# A nanobody against a bacterial cytoplasmic protein

We start with a nanobody that sits with its CDR2 and CDR3 loops against the strands and N-terminal loop of its target, a bacterial cytoplasmic protein.

Here is the nanobody: DVQLVESGGGLVQPGGSLRLSCAASGFTISKVSMGWFRQAPGKEREFIGAILGSRGIIYYAVSEKGRFTISRDNSKNTLYLQMNSLRPEDTAVYYCAALFGIRVSTSSSAFDYWGQGTLVTVSS

And here is the target: MSECFRVRVECYAGYRGEEAPRRFTLGEKSTEVEEVLDRWLAPDHRYFKVRDPEGATYIMRQDVESQSWELILYDDGNA

Predicted starting complex, target first:
């Protein structure tokens, strides 16, 4: 678990009250979430695949117990 | 034919500065995640920080105290580590490494290619 990048995530309540990321900070760079592409919700962890305004995609997960967030995948969209 | 070659290590007095370079060949450094690690005698490799993809997002280890700065020069395909305010405990072999694909990680076992390392000795 300490093998991933720590990230700070601001969420909003989505339709039906489910929280989803709206903005996140990795290092010193803050990034807006343009679209939540997918989500995986498990008892211990919540996963979100998101896209930013410039087309990069990220998979972030939240430990439900600690509420801490980690970035586990980053694809900047370059071929 | 992927190769990473570190340089710039040497002997420096406490309080001094060094800039390490990592020249890459066989791939474009701006298309992957590049990381810096160090290994002191008798210890495991320690993650220092990484610079990610074409956007150049920089992430430092949680333990990093702001004395080290990662940068790169894409036109020279070279990664840098600027080390300031050096202390004896910074004595280590410093490595650059590349992580291909879309994973991100602070674990040395996740990185695909490594340089040979450059020795930094801080003696007082």
């Amino acid at each position: 678990m300490s093998e991933c990048f720590r990230v700070r995530v601001e969420c909003y309540a989505g339709y039906r009250g489910e929280e989803a990321p709206r903005r996140f900070t990795l290092g010193e760079k803050s990034t807006e979430v343009e679209e939540v592409l997918d989500r995986w919700l498990a008892p211990d962890h919540r996963y979100f695949k998101v896209r930013d305004p410039e087309g990069a995609t990220y998979i972030m997960r939240q430990d439900v117990e600690s509420q801490s967030w980690e970035l586990i995948l980053y694809d900047d969209g370059n071929a | 034919d992927v190769q990473l070659v570190e340089s710039g290590g040497g002997l420096v007095q406490p309080g001094g500065s060094l800039r390490l370079s990592c020249a890459a060949s066989g791939f474009t450094i701006s298309k992957v995640s590049m990381g810096w690690f160090r290994q002191a005698p008798g210890k495991e490799r320690e993650f220092i920080g990484a610079i990610l993809g074409s956007r150049g997002i920089i992430y430092y280890a949680v333990s990093e105290k702001g004395r080290f700065t990662i940068s790169r020069d894409n036109s020279k395909n070279t990664l840098y580590l600027q080390m300031n305010s050096l202390r004896p405990e910074d004595t280590a072999v410093y490595y650059c490494a590349a992580l291909f694909g879309i994973r991100v990680s602070t674990s040395s076992s996740a990185f695909d290619y490594w340089g040979q390392g450059t020795l930094v000795t801080v003696s007082s």

Every structure and outcome we discuss is computed, and none is measured at the bench. Numbering is sequential along each chain, with no antibody scheme, and residues belong to the nanobody unless I assign them to the target.

CDR3 lies along a target strand, with I102 and V104 making backbone hydrogen bonds to target Y74 and I72. In CDR2, L52, I57 and Y59 cover a hydrophobic patch around target F5, L26 and Y74, while R55 forms salt bridges to target D52 and E54. Each variant is made from the baseline, the best design so far, and compared with it.

## Around target F5 and the strand beside CDR3

We begin with L52→H and S105→F, which are predicted to weaken binding greatly. L52 rests on target F5 and Y74, and S105 hydrogen-bonds to the backbone of target E3. Histidine may be too polar for that aromatic surface, or phenylalanine too bulky for the serine's place. The variant cannot be placed reliably, so we have no new contacts to check.

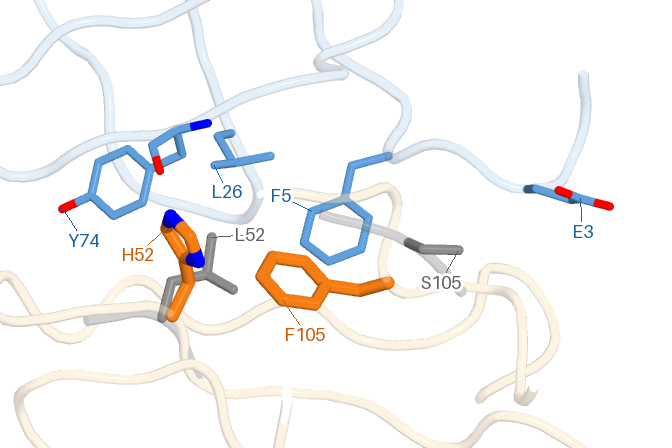
L52→H and S105→F laid onto the earlier pose near target F5, Y74 and E3, with old side chains gray, new ones orange and target residues blue. Here and below, any dashes link polar atoms that lie close in one sampled model; the text counts only contacts that most of the models share.

Next, Y59→V with I102→L is predicted to weaken binding sharply. Y59 spans target F5, R6 and L26 and bonds to the backbone of that arginine, while I102 lies against target L73, Y74 and D75. No dependable pose emerges. Valine lacks the tyrosine's reach and hydroxyl, though leucine's different branching could also matter.

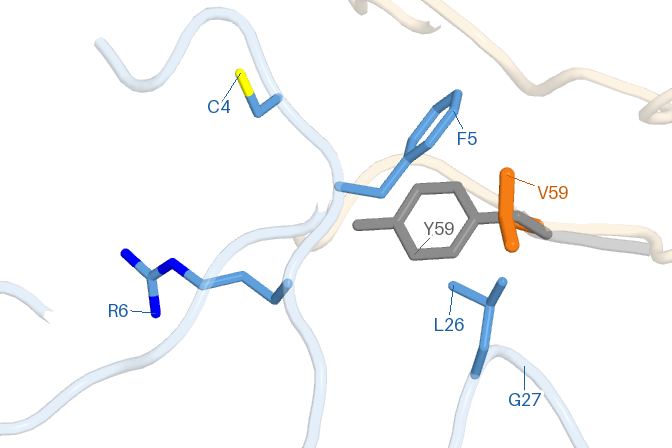
Y59→V beside target F5, R6 and L26.

Pairing I102→T with S107→T in CDR3 is predicted to weaken binding, though less severely. The mutations put a polar group beside target L73 to D75 and add a methyl where S107 touches target E3. The resulting pose is uncertain, and this variant alone cannot tell us which change is costly.

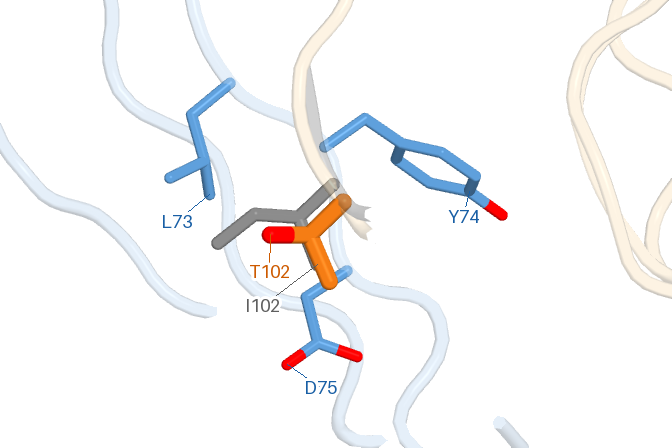
I102→T beside target L73, Y74 and D75.

Now I102→T comes with R103→L, and the pair is predicted to strengthen binding. T102 retains the isoleucine's neighbours and its backbone bond to target Y74. L103 meets target L73, as the arginine does, and V104 now reaches it too. Threonine favors strands and leucine suits a hydrophobic neighbour, so either may help. Since T102 is acceptable here, the previous loss may owe more to S107→T. Both new residues, T102 and L103, enter the baseline.

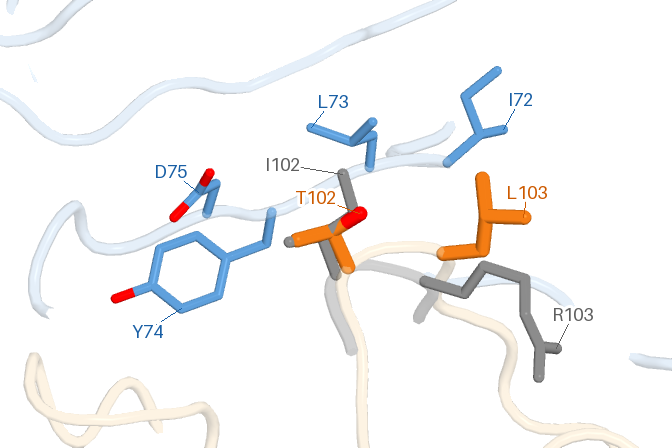
I102→T and R103→L along target I72 to D75.

## The CDR2 face and its neighbours

Together, K31→R, I57→W and T106→K are predicted to strengthen binding. In the baseline, I57 touches just target L26 and K29. Tryptophan keeps those, spreads onto target F24, S30, T31, Y58 and Y74, and hydrogen-bonds to target Y58. Its broad ring, with an NH to donate, seems well matched to this surface.

In CDR1, R31 bonds to the backbone of target A79, where lysine has no lasting contact. K106 keeps the main-chain pairing with target E3 and the contact with target F5, trading threonine's extra bonds to the target E3 and C4 backbone for packing against that glutamate. W57 makes the most visible difference, but we cannot divide up the credit. All three are carried forward.

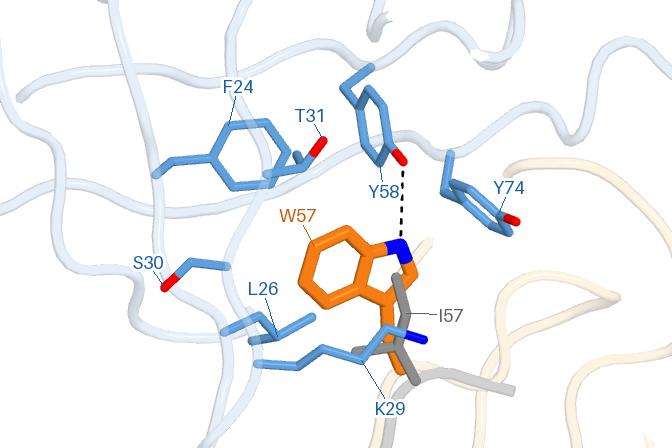
I57→W among target F24, L26, K29, T31, Y58 and Y74.

With R55→Y and W57→D, binding is predicted to weaken greatly. Tyrosine cannot replace the salt bridges to target D52 and E54, and aspartate offers a small, charged group to the surface the tryptophan covers. Either mismatch could explain why the nanobody finds no convincing placement.

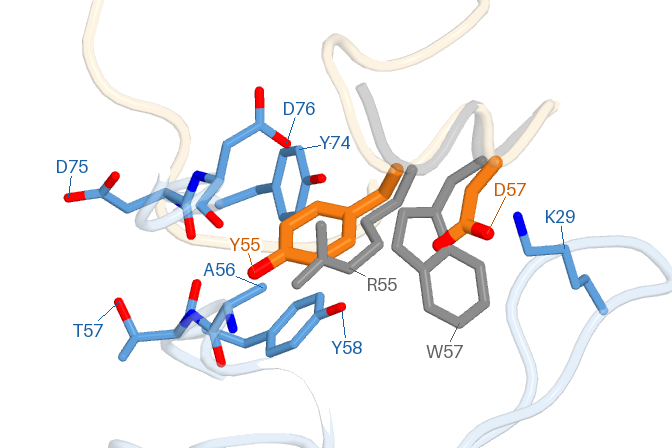
R55→Y and W57→D laid onto the earlier pose near target K29, Y58, Y74 and D76.

In CDR1, I29→L and S33→I are predicted to leave binding about the same. Neither position makes sustained contact with the target before or after, which fits the result. We keep the existing baseline.

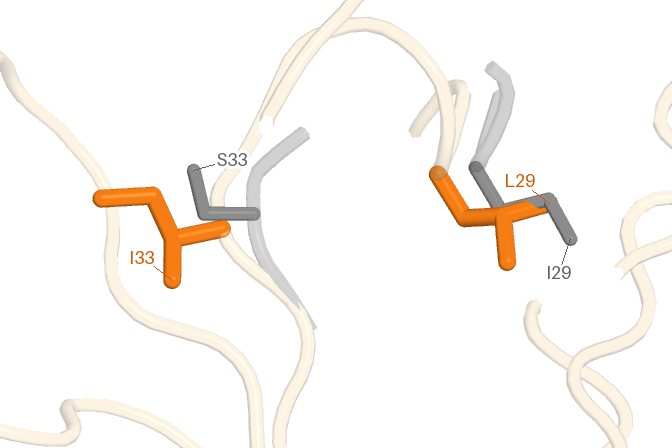
I29→L and S33→I, with no target residue close enough to draw.

The combination of L52→V, W57→F and T102→I is predicted to weaken binding substantially. V52 still meets target F5 and Y74, I102 holds the same strand contacts, and L103 picks up target L73. F57, however, loses target F24, S30 and T31 and the hydrogen bond to target Y58. This suggests that an aromatic ring alone is not enough at 57, although the other mutations may contribute.

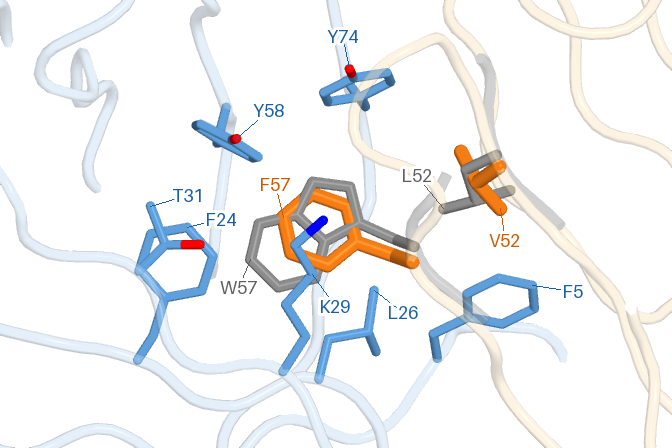
W57→F and L52→V near target F5, F24, L26, Y58 and Y74.

For S54→D with R55→I, the prediction is much weaker binding. S54 hydrogen-bonds to target D76, and R55 pairs with target D52 and E54, so this corner of the target is acidic. Removing a positive charge while adding a negative one plausibly creates repulsion, but there is no trustworthy pose to show it.

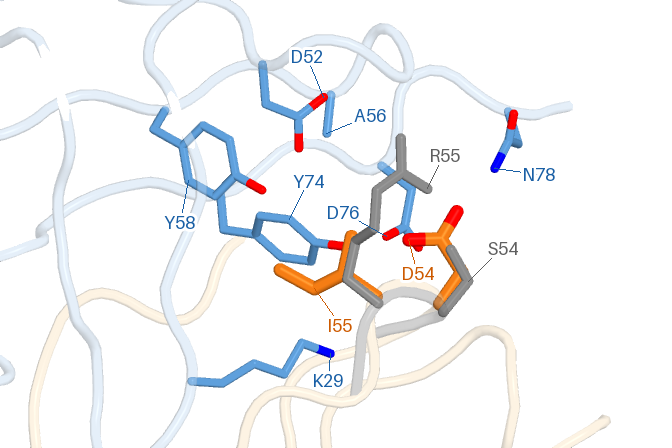
S54→D and R55→I laid onto the earlier pose near target D52, Y74 and D76.

S54→Y and V104→E are also predicted to weaken binding greatly. V104 nestles among target F5 and L71 to Y74, where burying a carboxylate should be expensive. Tyrosine may also crowd the serine's place beside target D76. With the placement unresolved, both explanations remain open.

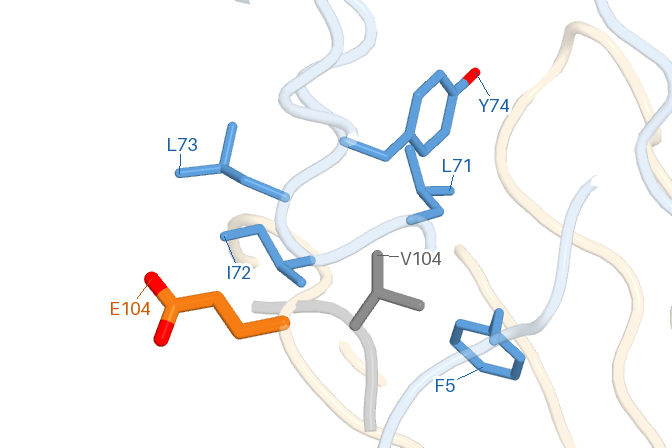
V104→E among target F5 and L71 to Y74.

Changing consecutive CDR2 residues, G53→P, S54→D and R55→T, is predicted to weaken binding markedly. Here the nanobody adopts a different pose. G53 grazes target Y74 and D76, whereas P53 brushes target Y47 and R61. Positions 54 and 55 leave their acidic partners for target W40 and Y47, with D54 hydrogen-bonding to the latter. Altered charge and a stiffer loop may both disfavor the original site.

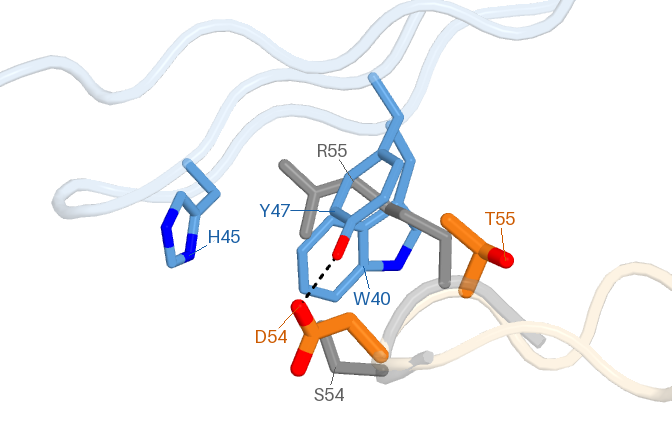
R55→T and S54→D near target W40, H45 and Y47, with the old binder laid onto the new pose.

W57→Q with Y59→F is predicted to weaken binding by a wide margin. Of the tryptophan's partners, glutamine keeps only target L26 and K29. F59 loses target L26 and the bond to the target R6 backbone, and L52 slips off target Y74. The likely problem is thinner coverage across the hydrophobic patch.

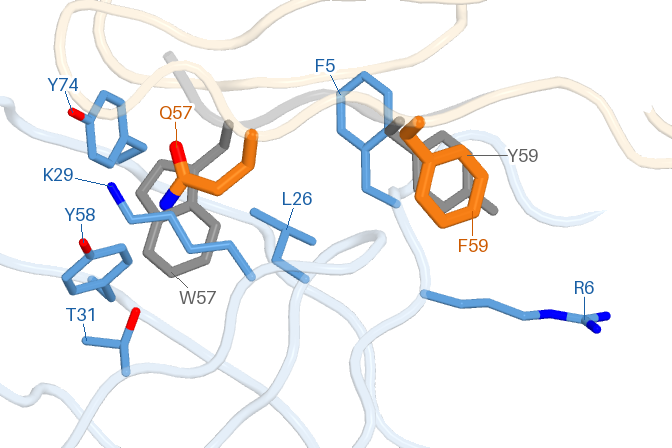
W57→Q and Y59→F near target F5, R6, L26, K29 and Y58.

When we combine L52→V, Y59→F and T102→M, binding is again predicted to weaken sharply. M102 preserves the strand contacts, but V52 loses target F5 and F59 loses target R6. Unchanged residues suffer too: W57 lets go of target F24 and S30, and V104 no longer packs against target I72. Modest substitutions seem able to loosen the fit well beyond their own positions.

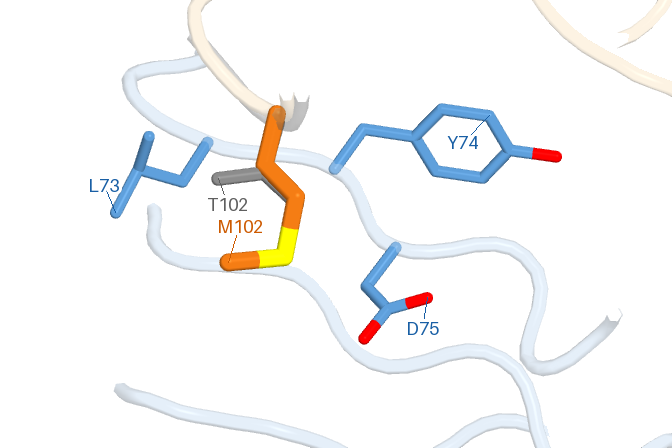
T102→M beside target L73, Y74 and D75.

A50→M, L52→Y and R55→V together are predicted to weaken binding greatly. A50 and L52 both touch target F5, so enlarging them may overfill that space, while valine gives up the arginine's salt bridges. No reliable arrangement is found, and the baseline stands.

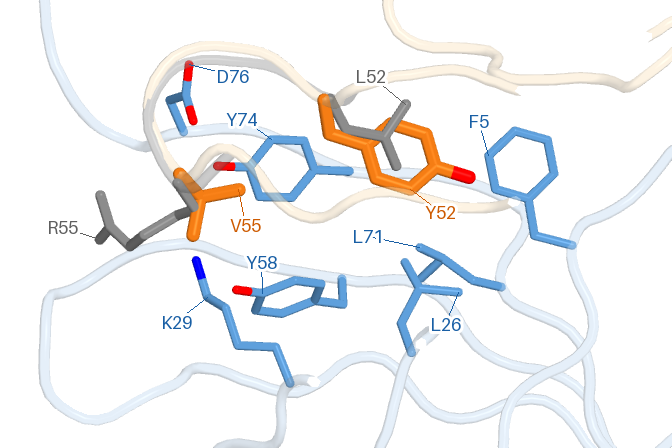
R55→V and L52→Y laid onto the earlier pose near target F5, L26, K29 and Y74.

## CDR1 and the rim of the interface

I29→L in CDR1 with L99→N in CDR3 is predicted to strengthen binding. Neither position engages the target steadily in either design, and S107 actually loses its packing against target E3, so the contacts do not explain the gain. An effect on loop shape is possible. We have seen I29→L in a neutral pair, which hints at N99 without isolating it. Both mutations join the baseline.

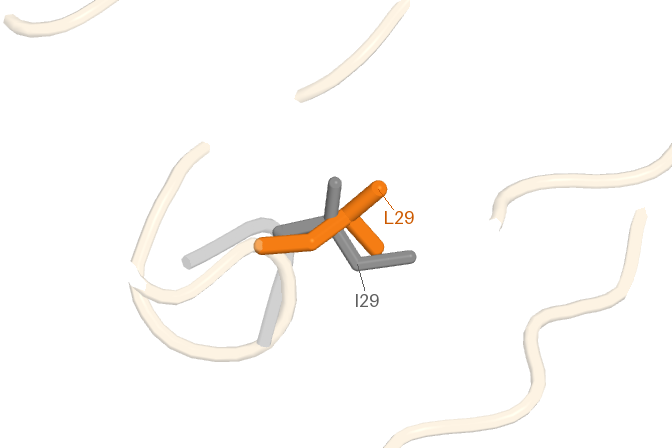
I29→L, with no target residue near enough to be shown.

From there, Y59→F and S105→Y are predicted to weaken binding substantially. F59 keeps target F5 and L26 but loses target R6. S105 only skims target E3 and F5, while Y105 leans on target C4. Meanwhile, W57 loses target F24 and V104 loses target Y74, perhaps because the added bulk shifts the fit. In this baseline Y59 already lacks its hydrogen bond to target R6, so we cannot blame the loss of that bond.

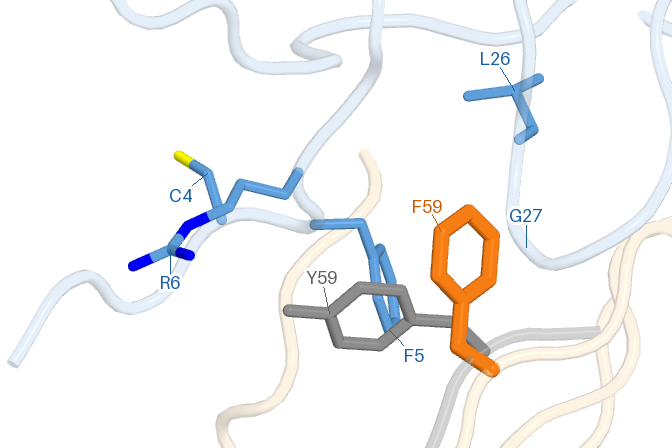
Y59→F beside target F5, R6 and L26.

Much weaker binding is predicted for R31→I, S33→I and K106→W. Isoleucine's side chain cannot reproduce the arginine's bond to target A79, and tryptophan may be too large where lysine lies against target E3 and F5. S33 has only a glancing contact with target Y74, and its mutation also appears in the neutral pair, making it a less likely cause. The pose is too uncertain to say more.

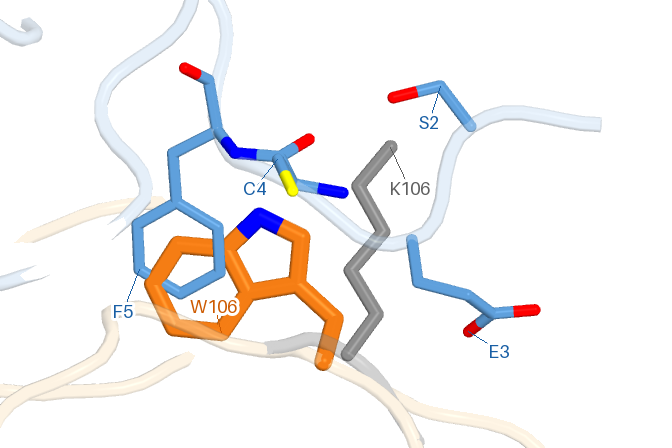
K106→W laid onto the earlier pose near target S2, E3, C4 and F5.

R55→G with S107→Y is predicted to weaken binding greatly. Glycine keeps the backbone bonds to target K29 and Y74 but loses the arginine's packing and its salt bridges to target D52 and E54. Y107 finds no stable partner where serine lightly touches target E3, and K106 loses its backbone pairing with that glutamate. The missing charge is a plausible cause, as is the disturbance in CDR3.

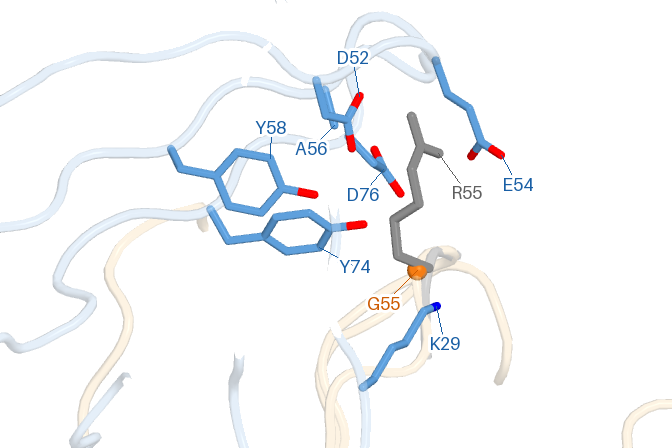
R55→G near target K29, D52, E54 and Y74.

## The interface as a whole

The best design carries I29→L, K31→R, I57→W, L99→N, I102→T, R103→L and T106→K. It is predicted to bind far more strongly than the starting nanobody, and its interface is modelled with confidence.

Here is its sequence: DVQLVESGGGLVQPGGSLRLSCAASGFTLSRVSMGWFRQAPGKEREFIGAILGSRGWIYYAVSEKGRFTISRDNSKNTLYLQMNSLRPEDTAVYYCAANFGTLVSKSSSAFDYWGQGTLVTVSS

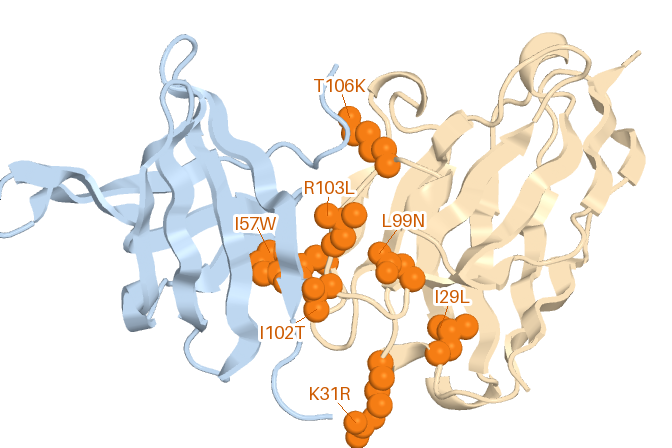
The whole final complex, with the target pale blue, the binder pale orange and side chains that differ from the start as orange spheres.

So what does this target want? Every variant changes several residues, so our preferences for individual positions are inferences. The predictions favor broad coverage of the patch around target F5, L26 and Y74, with tryptophan at 57, leucine at 52 and tyrosine at 59, supported by framework F47 and a small A50. At the acidic corner, they favor arginine at 55 and a small hydrogen-bonding residue at 54.

In CDR3, they favor backbone pairing through 102, 104 and 106. That goes with a compact hydrophobic valine at 104, threonine and leucine together at 102 and 103, and lysine at 106. From CDR1, arginine at 31 reaches the target's C-terminus.

The predictions argue against shrinking 57, removing the positive charge at 55, replacing L52 or Y59, placing acids at 54, 57 or 104, and adding bulky aromatics at 105 to 107.